Student: What is the target?

Tutor: A predicted thioesterase from Desemzia, possibly just one domain of it. The site is a face of beta strands, mixing hydrophobic side chains with lysines and glutamines.

Student: The target sequence is MKDYASKLFVVEEKHTAAAMGSGDLAVLATPALVAMVENTAKESIQNLVNPGQTTVGIEIQMNHSAATALGKKVLCKVKLVQQEKRVLVFQFKAMVEDQLIASGIHKRAIVETEKFMSE

The binder, a nanobody, starts as QVQLQESGGGLVQAGGSLRLSCAASGSIDSNDNLGWYRQAPGKQRELVAVITGGNTYYADSVKGRFTISRDNAKNTVYLQMDSLRPEDTAVYYCNANLFDEEWVDYWGQGTQVTVSS

Backbone model:
């Protein structure tokens, strides 16, 4: 299926809620998982952007349904389900050892890097 | 393992409403992706709406006019289509992607919606 991509991440201390300040526990923080999903999505469509272009995240809706301990491997999966002009819409899932830990929708916009940074 | 059957399509005048239903056989978890796609003549199939748990997404072309919902007790997903336009004319397909099956899509056979001007 050529509309999907995946990437594997190891949960390190820097990814924990305690380390990021988003919670008290040393488990995978939601914002760190968001970053993993965004990275996977951004890389998955590298061939859709021209020189001088990149994508920026503009929306994420994540249901983070299970805790993940340090040292576990998170498999992020994304599927590009729609492109409307400059907006790319992804479905995503994140898995640990065949258990779903998160799912949702992510939107990214194609932007011209120089113009975006000047405004 | 999952079979999907759409109903509720038909002919309607512009400005009218239709409600599509999709009955699923088999187990559907609240975290499964359920949705509607459509394919107009001469166009590629496009995403219309998705529901995953309590989260919904709509294509910009239908936002504010269409509403996706699900009834877990009846194992059914609905698409309420209001303020219909001729450009909404298409075959509408129900889709399911189960959380414990990696990117395996299940599709219904489709139901025709025709919006006359």
């Amino acid at each position: 299926m050529k509309d999907y991509a995946s990437k594997l991440f190891v949960v390190e201390e820097k990814h924990t809620a305690a380390a990021m300040g988003s919670g008290d526990l040393a488990v995978l923080a939601t914002p760190a998982l968001v970053a993993m999903v965004e990275n996977t999505a951004k890389e998955s469509i590298q061939n859709l952007v021209n020189p001088g272009q990149t994508t920026v995240g503009i929306e994420i809706q994540m249901n983070h349904s299970a805790a993940t301990a340090l040292g576990k491997k998170v498999l992020c999966k994304v599927k590009l389900v729609q492109q409307e002009k400059r907006v790319l819409v992804f479905q995503f899932k994140a898995m640990v050892e065949d258990q779903l830990i998160a799912s949702g929708i992510h939107k990214r916009a194609i932007v011209e890097t120089e113009k975006f940074m000047s405004e | 393992q999952v079979q999907l059957q759409e109903s509720g399509g038909g002919l309607v005048q512009a400005g009218g409403s239709l409600r599509l239903s999709c009955a699923a056989s088999g187990s559907i978890d609240s975290n499964d992706n359920l949705g509607w796609y459509r394919q107009a003549p001469g166009k590629q199939r496009e995403l219309v709406a998705v529901i995953t748990g309590g989260n919904t997404y709509y294509a910009d072309s239908v936002k504010g006019r269409f509403t996706i919902s699900r009834d877990n007790a009846k194992n059914t997903v609905y698409l309420q289509m209001d303020s219909l336009r001729p450009e909404d004319t298409a075959v509408y397909y129900c889709n399911a992607n189960l959380f414990d099956e990696e990117w395996v899509d299940y599709w219904g056979q489709g139901t025709q919606v025709t919006v006359s001007s």

How do I read the trials?

Tutor: All structures and effects on binding are computed, not measured. Each trial is compared with the parent, the best design so far. Numbering is sequential along each chain. Substituted residues are the binder's, and their contact partners are the target's.

Student: Trial 1 makes N33A in CDR1 and N97E in CDR3. Both asparagines graze K93, and N33 also Q91. What happens?

Tutor: The pair is predicted to impair binding. The variant cannot be placed reliably, so the cause is unclear.

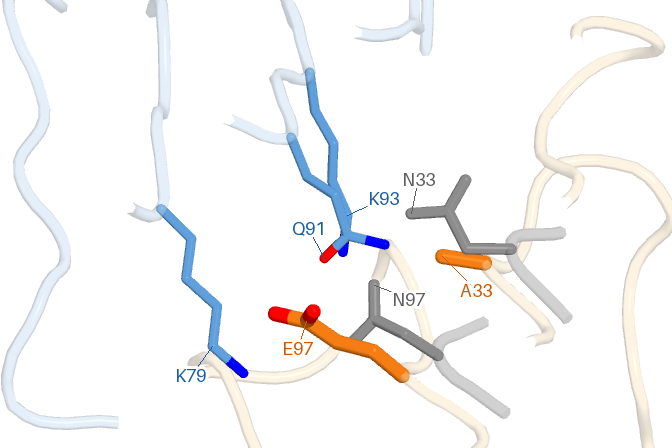
N33A and N97E near K79, Q91 and K93, with old side chains gray, new ones orange and target residues blue. Each close-up shows one of several predicted models, with close polar atoms joined by dashes; the text follows the consensus of the predictions, so the two can differ.

Student: Trial 2 tries N33E, with T56V in CDR2, where threonine brushes Q61.

Tutor: The predicted effect is negative. Glutamate might seem suited to nearby K93, but no trustworthy pose emerges to support that.

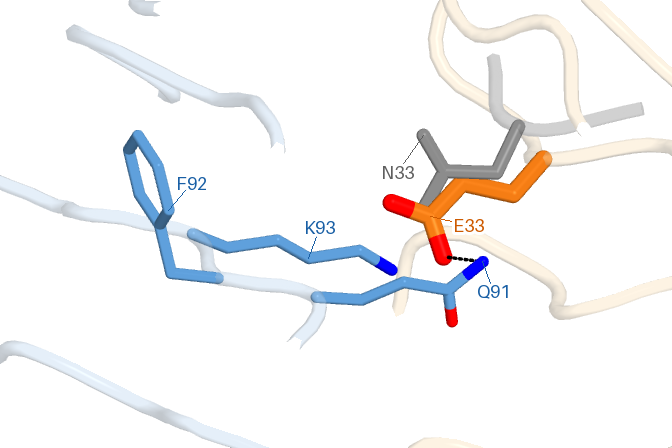
N33E beside Q91, F92 and K93.

Student: Trial 3 makes V50I and Y57K in CDR2. V50 grazes Q91, while Y57 rests on V89, I105 and K107.

Tutor: Together they are predicted to impair binding greatly. The pose is uncertain, though trading a ring for a positive charge beside K107 could be costly.

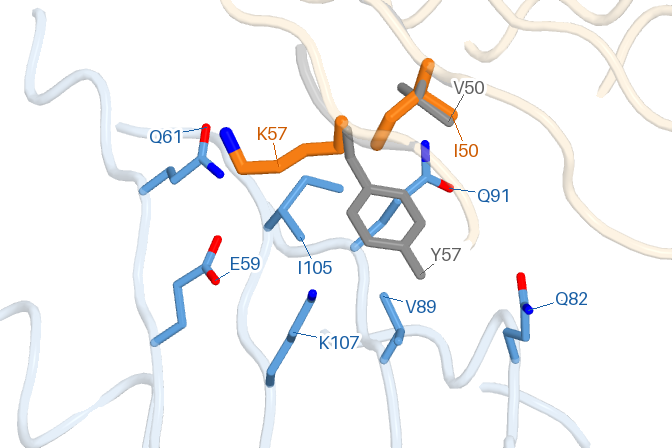
V50I and Y57K, overlaid on the parent's pose, near V89, Q91, I105 and K107.

Student: Trial 4 pairs Y57H with W103Y. That CDR3 tryptophan contacts Y4, K77, V78, K79, Q91 and K93.

Tutor: Predicted binding is about unchanged, and the parent stays. In a shifted pose, Y103 keeps only Y4, while H57 contacts V89 and K107 and hydrogen-bonds to Q82. New hydrogen bonds elsewhere may offset the lost packing.

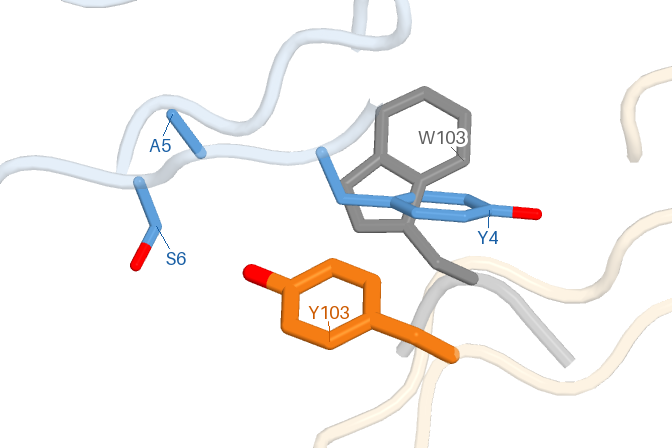
W103Y near Y4, A5 and S6, with the parent overlaid on the new pose.

Student: What about N55H and E102Y in trial 5? N55 in CDR2 lightly touches Q61 and N63, and E102 in CDR3 brushes K77.

Tutor: The predicted effect is strongly negative. With no dependable pose, contacts cannot explain it.

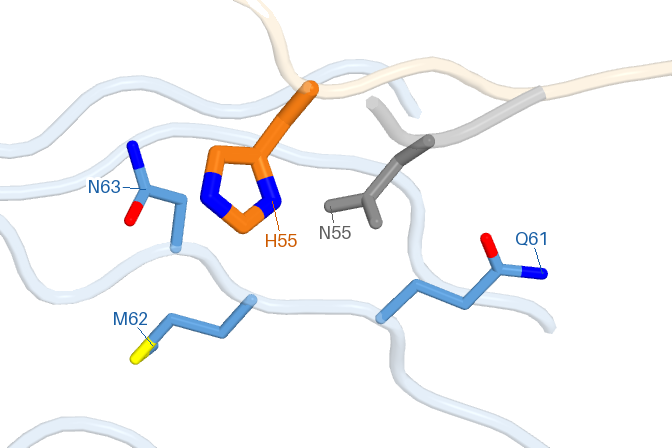
N55H beside Q61, M62 and N63.

Student: Trial 6 makes N31I and L98R. N31 in CDR1 lies against the target's L100, and the backbone of L98 in CDR3 hydrogen-bonds to K93.

Tutor: This is predicted to improve binding greatly, and the variant becomes the parent. Yet I31 has no stable contact, and R98 only skims K93. The gains are elsewhere: the binder's D32 forms a salt bridge with K93, N33 hydrogen-bonds to Q91, and T52 meets G104. The loops may settle better, though neither substitution can be credited alone.

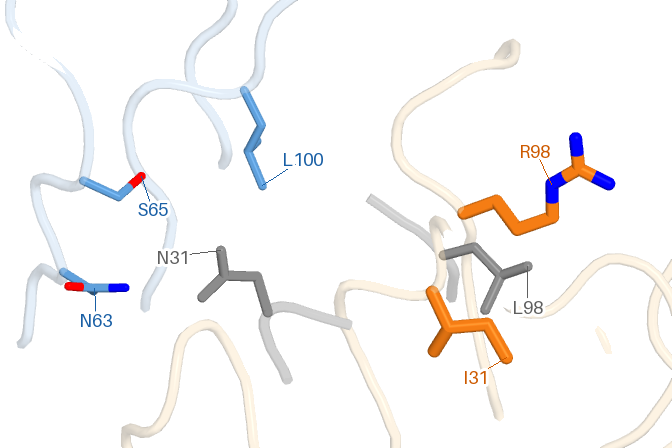
N31I and L98R with the target's N63, S65 and L100.

Student: Trial 7 revisits N33A, alongside T52V in CDR2. N33 now bonds to Q91, and T52 sits against S103 and G104.

Tutor: The predicted effect is positive, so both carry forward. A33 hardly reaches Q91, but the binder's N97 now hydrogen-bonds to it. V52 packs against Q91, G104 and I105, and the binder's F99 moves from M95 and L100 toward Y4. Swapping a hydroxyl for a methyl plausibly suits the nonpolar surface around I105.

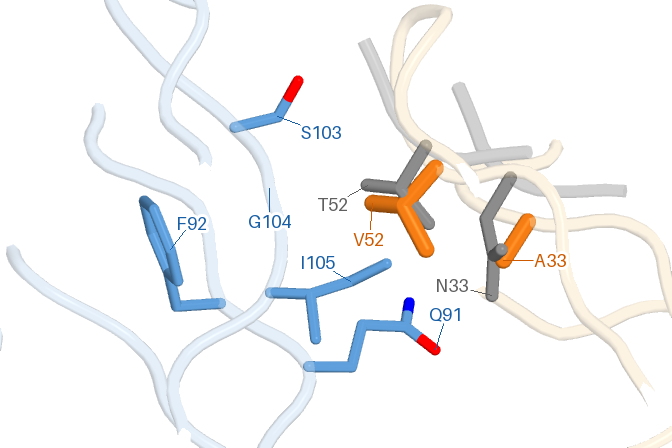
N33A and T52V near Q91, G104 and I105.

Student: Trial 8 makes G53N and E102A. The backbone of G53 in CDR2 hydrogen-bonds to N63, and E102 grazes Y4.

Tutor: The predicted effect is neutral, leaving the parent in place. N53 leans on N63 and hydrogen-bonds to S103, while A102 still grazes Y4. New polar contacts may merely replace the backbone bond.

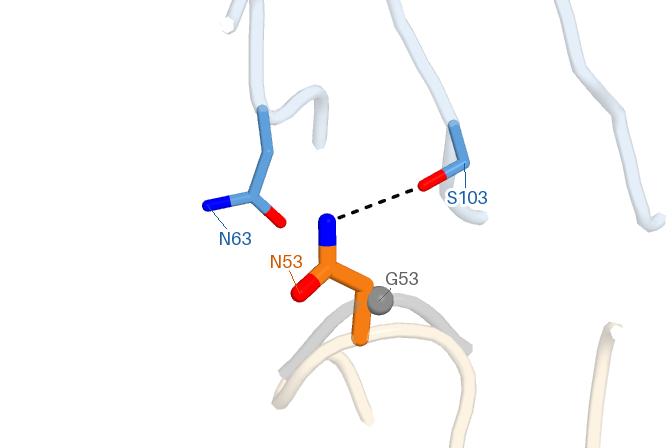
G53N beside N63 and S103.

Student: Trial 9 makes N97S and F99I in CDR3. N97 bonds to Q91, while F99 covers Y4, A5, K77 and V78, its backbone bonding to K93.

Tutor: These are predicted to impair binding severely. S97 loses its hydrogen bond. I99 keeps the backbone bond but packs only against K77 and K93. Both smaller side chains seem to fall short of their former partners.

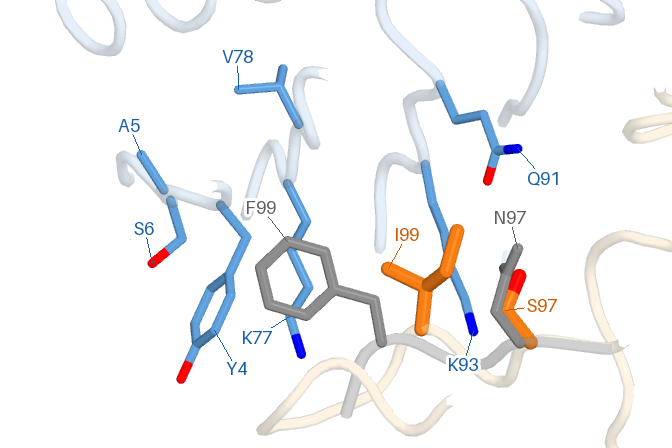
N97S and F99I with Y4, A5, K77, V78, Q91 and K93.

Student: Trial 10 combines Y57V with D100N in CDR3. Y57 still spans V89, I105 and K107, and D100 has a salt bridge to K93 and a backbone bond to K77.

Tutor: The effect on predicted binding is negative. V57 reaches only I105. N100 keeps the backbone bond, but the salt bridge becomes a hydrogen bond. Reduced coverage, lost charge pairing or both could be responsible.

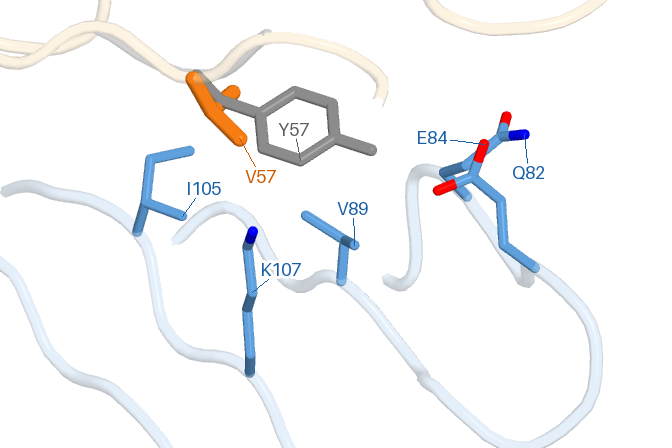
Y57V near V89, I105 and K107.

Student: Trial 11 makes D32Y and V52I. D32 packs and pairs with K93, and V52 contacts Q91, G104 and I105.

Tutor: They are predicted to impair binding. Y32 lies against K93, L100 and S103, without the salt bridge, and I52 keeps valine's partners. The pose shifts, and the binder's framework L47 leaves V81 and Q82, so the added bulk may unseat other contacts.

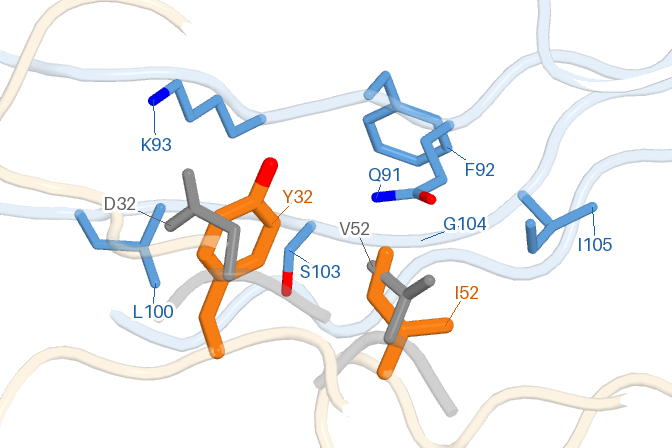
D32Y and V52I with Q91, K93, L100, G104 and I105.

Student: Trial 12 tries G53K, where the backbone bonds to N63, and E101Y in CDR3, where glutamate brushes K77.

Tutor: Little changes in predicted binding, and the parent is kept. K53 only skims N63, L100 and S103, and Y101 skims K77. As in trial 8, the binder's N55 gains a bond to N63, perhaps compensating for the one lost.

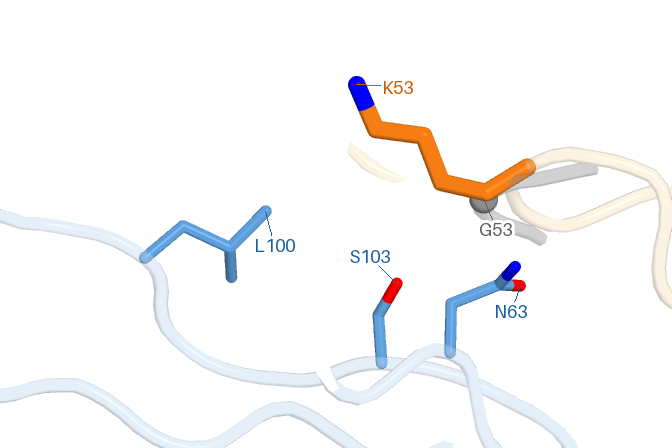
G53K near N63, L100 and S103.

Student: Trial 13 makes D32G and Y57E, replacing the aspartate on K93 and the ring on V89, I105 and K107.

Tutor: A large negative effect is predicted. G32 has no lasting contact. E57 gains a salt bridge to K107, but loses V89 and sits near the like-charged E59. The new charge pair apparently cannot repay these costs.

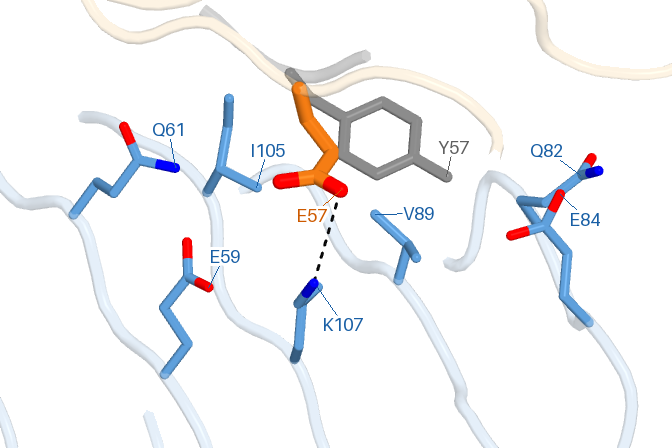
Y57E with E59, V89, I105 and K107.

Student: Trial 14 makes N55D and F99L. N55 rests on Q61, and F99 on Y4, A5, K77 and V78.

Tutor: The combination is predicted to impair binding sharply. The pose moves, and D55 merely grazes N63. L99 packs against K79, Q91, F92 and K93 instead, with backbone bonds to K77 and K93. Like isoleucine, it misses Y4 and A5, suggesting that patch favors an aromatic ring.

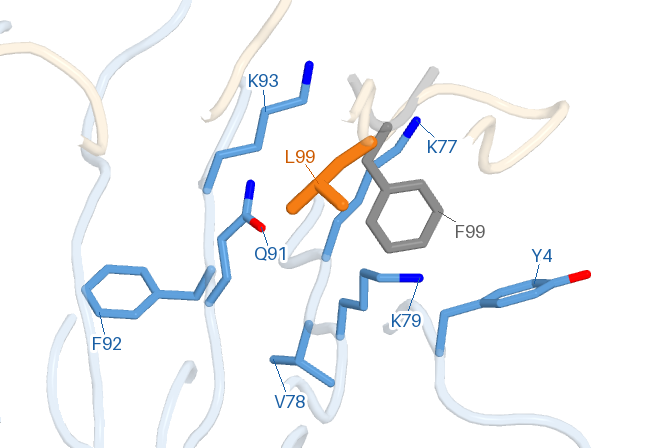
F99L with Y4, K79, Q91, F92 and K93.

Student: Trial 15 pairs Y57F, at the ring on V89, I105 and K107, with E101I, at the glutamate near K77.

Tutor: The predicted effect is negative. F57 keeps all those partners and I101 still brushes K77, though the binder's T56 loses a backbone bond to Q61. The missing hydroxyl or charge might matter, but the contacts explain little.

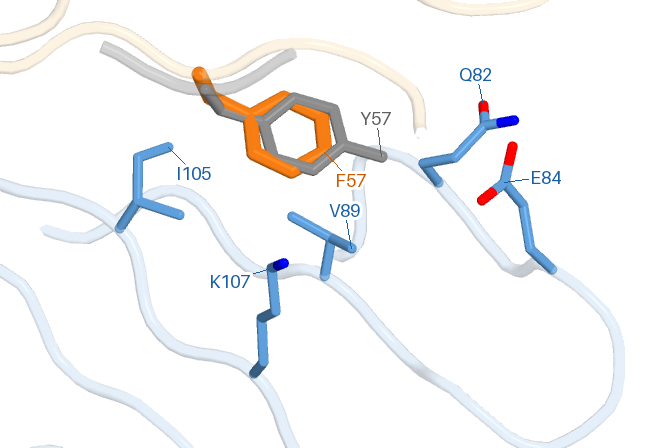
Y57F beside V89, I105 and K107.

Student: Trial 16 makes V52T and W103F. V52 touches Q91, G104 and I105, and W103 touches Y4, K79, V81 and Q91.

Tutor: This is predicted to impair binding. T52 loses Q91. F103 adds K77, V78, F92 and K93 but gives up V81, while the binder's F99 leaves Y4. Undoing T52V may hurt, or the smaller ring may rearrange CDR3.

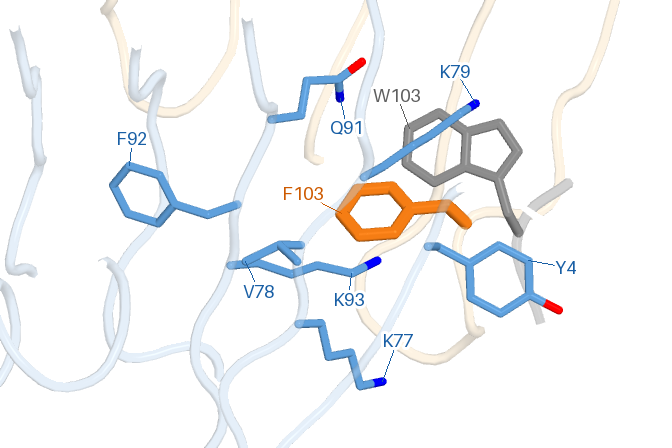
W103F with Y4, K77, K79, Q91 and K93.

Student: Which design is best overall?

Tutor: The one from trial 7, carrying N31I, N33A, T52V and L98R. Its interface is confidently modelled, and it is predicted to bind far better than the start.

Its sequence is QVQLQESGGGLVQAGGSLRLSCAASGSIDSIDALGWYRQAPGKQRELVAVIVGGNTYYADSVKGRFTISRDNAKNTVYLQMDSLRPEDTAVYYCNANRFDEEWVDYWGQGTQVTVSS

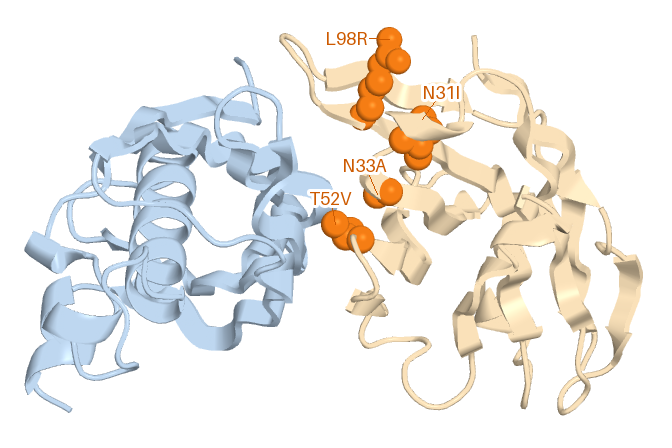
The final complex, with the target pale blue, the binder pale orange and substituted side chains as orange spheres.

Student: What does this target want from a binder?

Tutor: Since the substitutions come in pairs, individual preferences are inferences. The predictions favor aromatic side chains on the strands: F99 against Y4, A5, K77 and V78, W103 against Y4, K79, V81 and Q91, and Y57 across V89, I105 and K107. They also favor a compact, nonpolar V52 by G104 and I105, the acidic D32 and D100 pairing with K93, and the N97 amide bonding to Q91. The binder's positions 53 and 102 tolerate some change.

They argue against aliphatic replacements for F99, a charged or small residue at 57, and losing either aspartate. Extra contacts at one position seem worth little if the rest of the binder slips off its partners.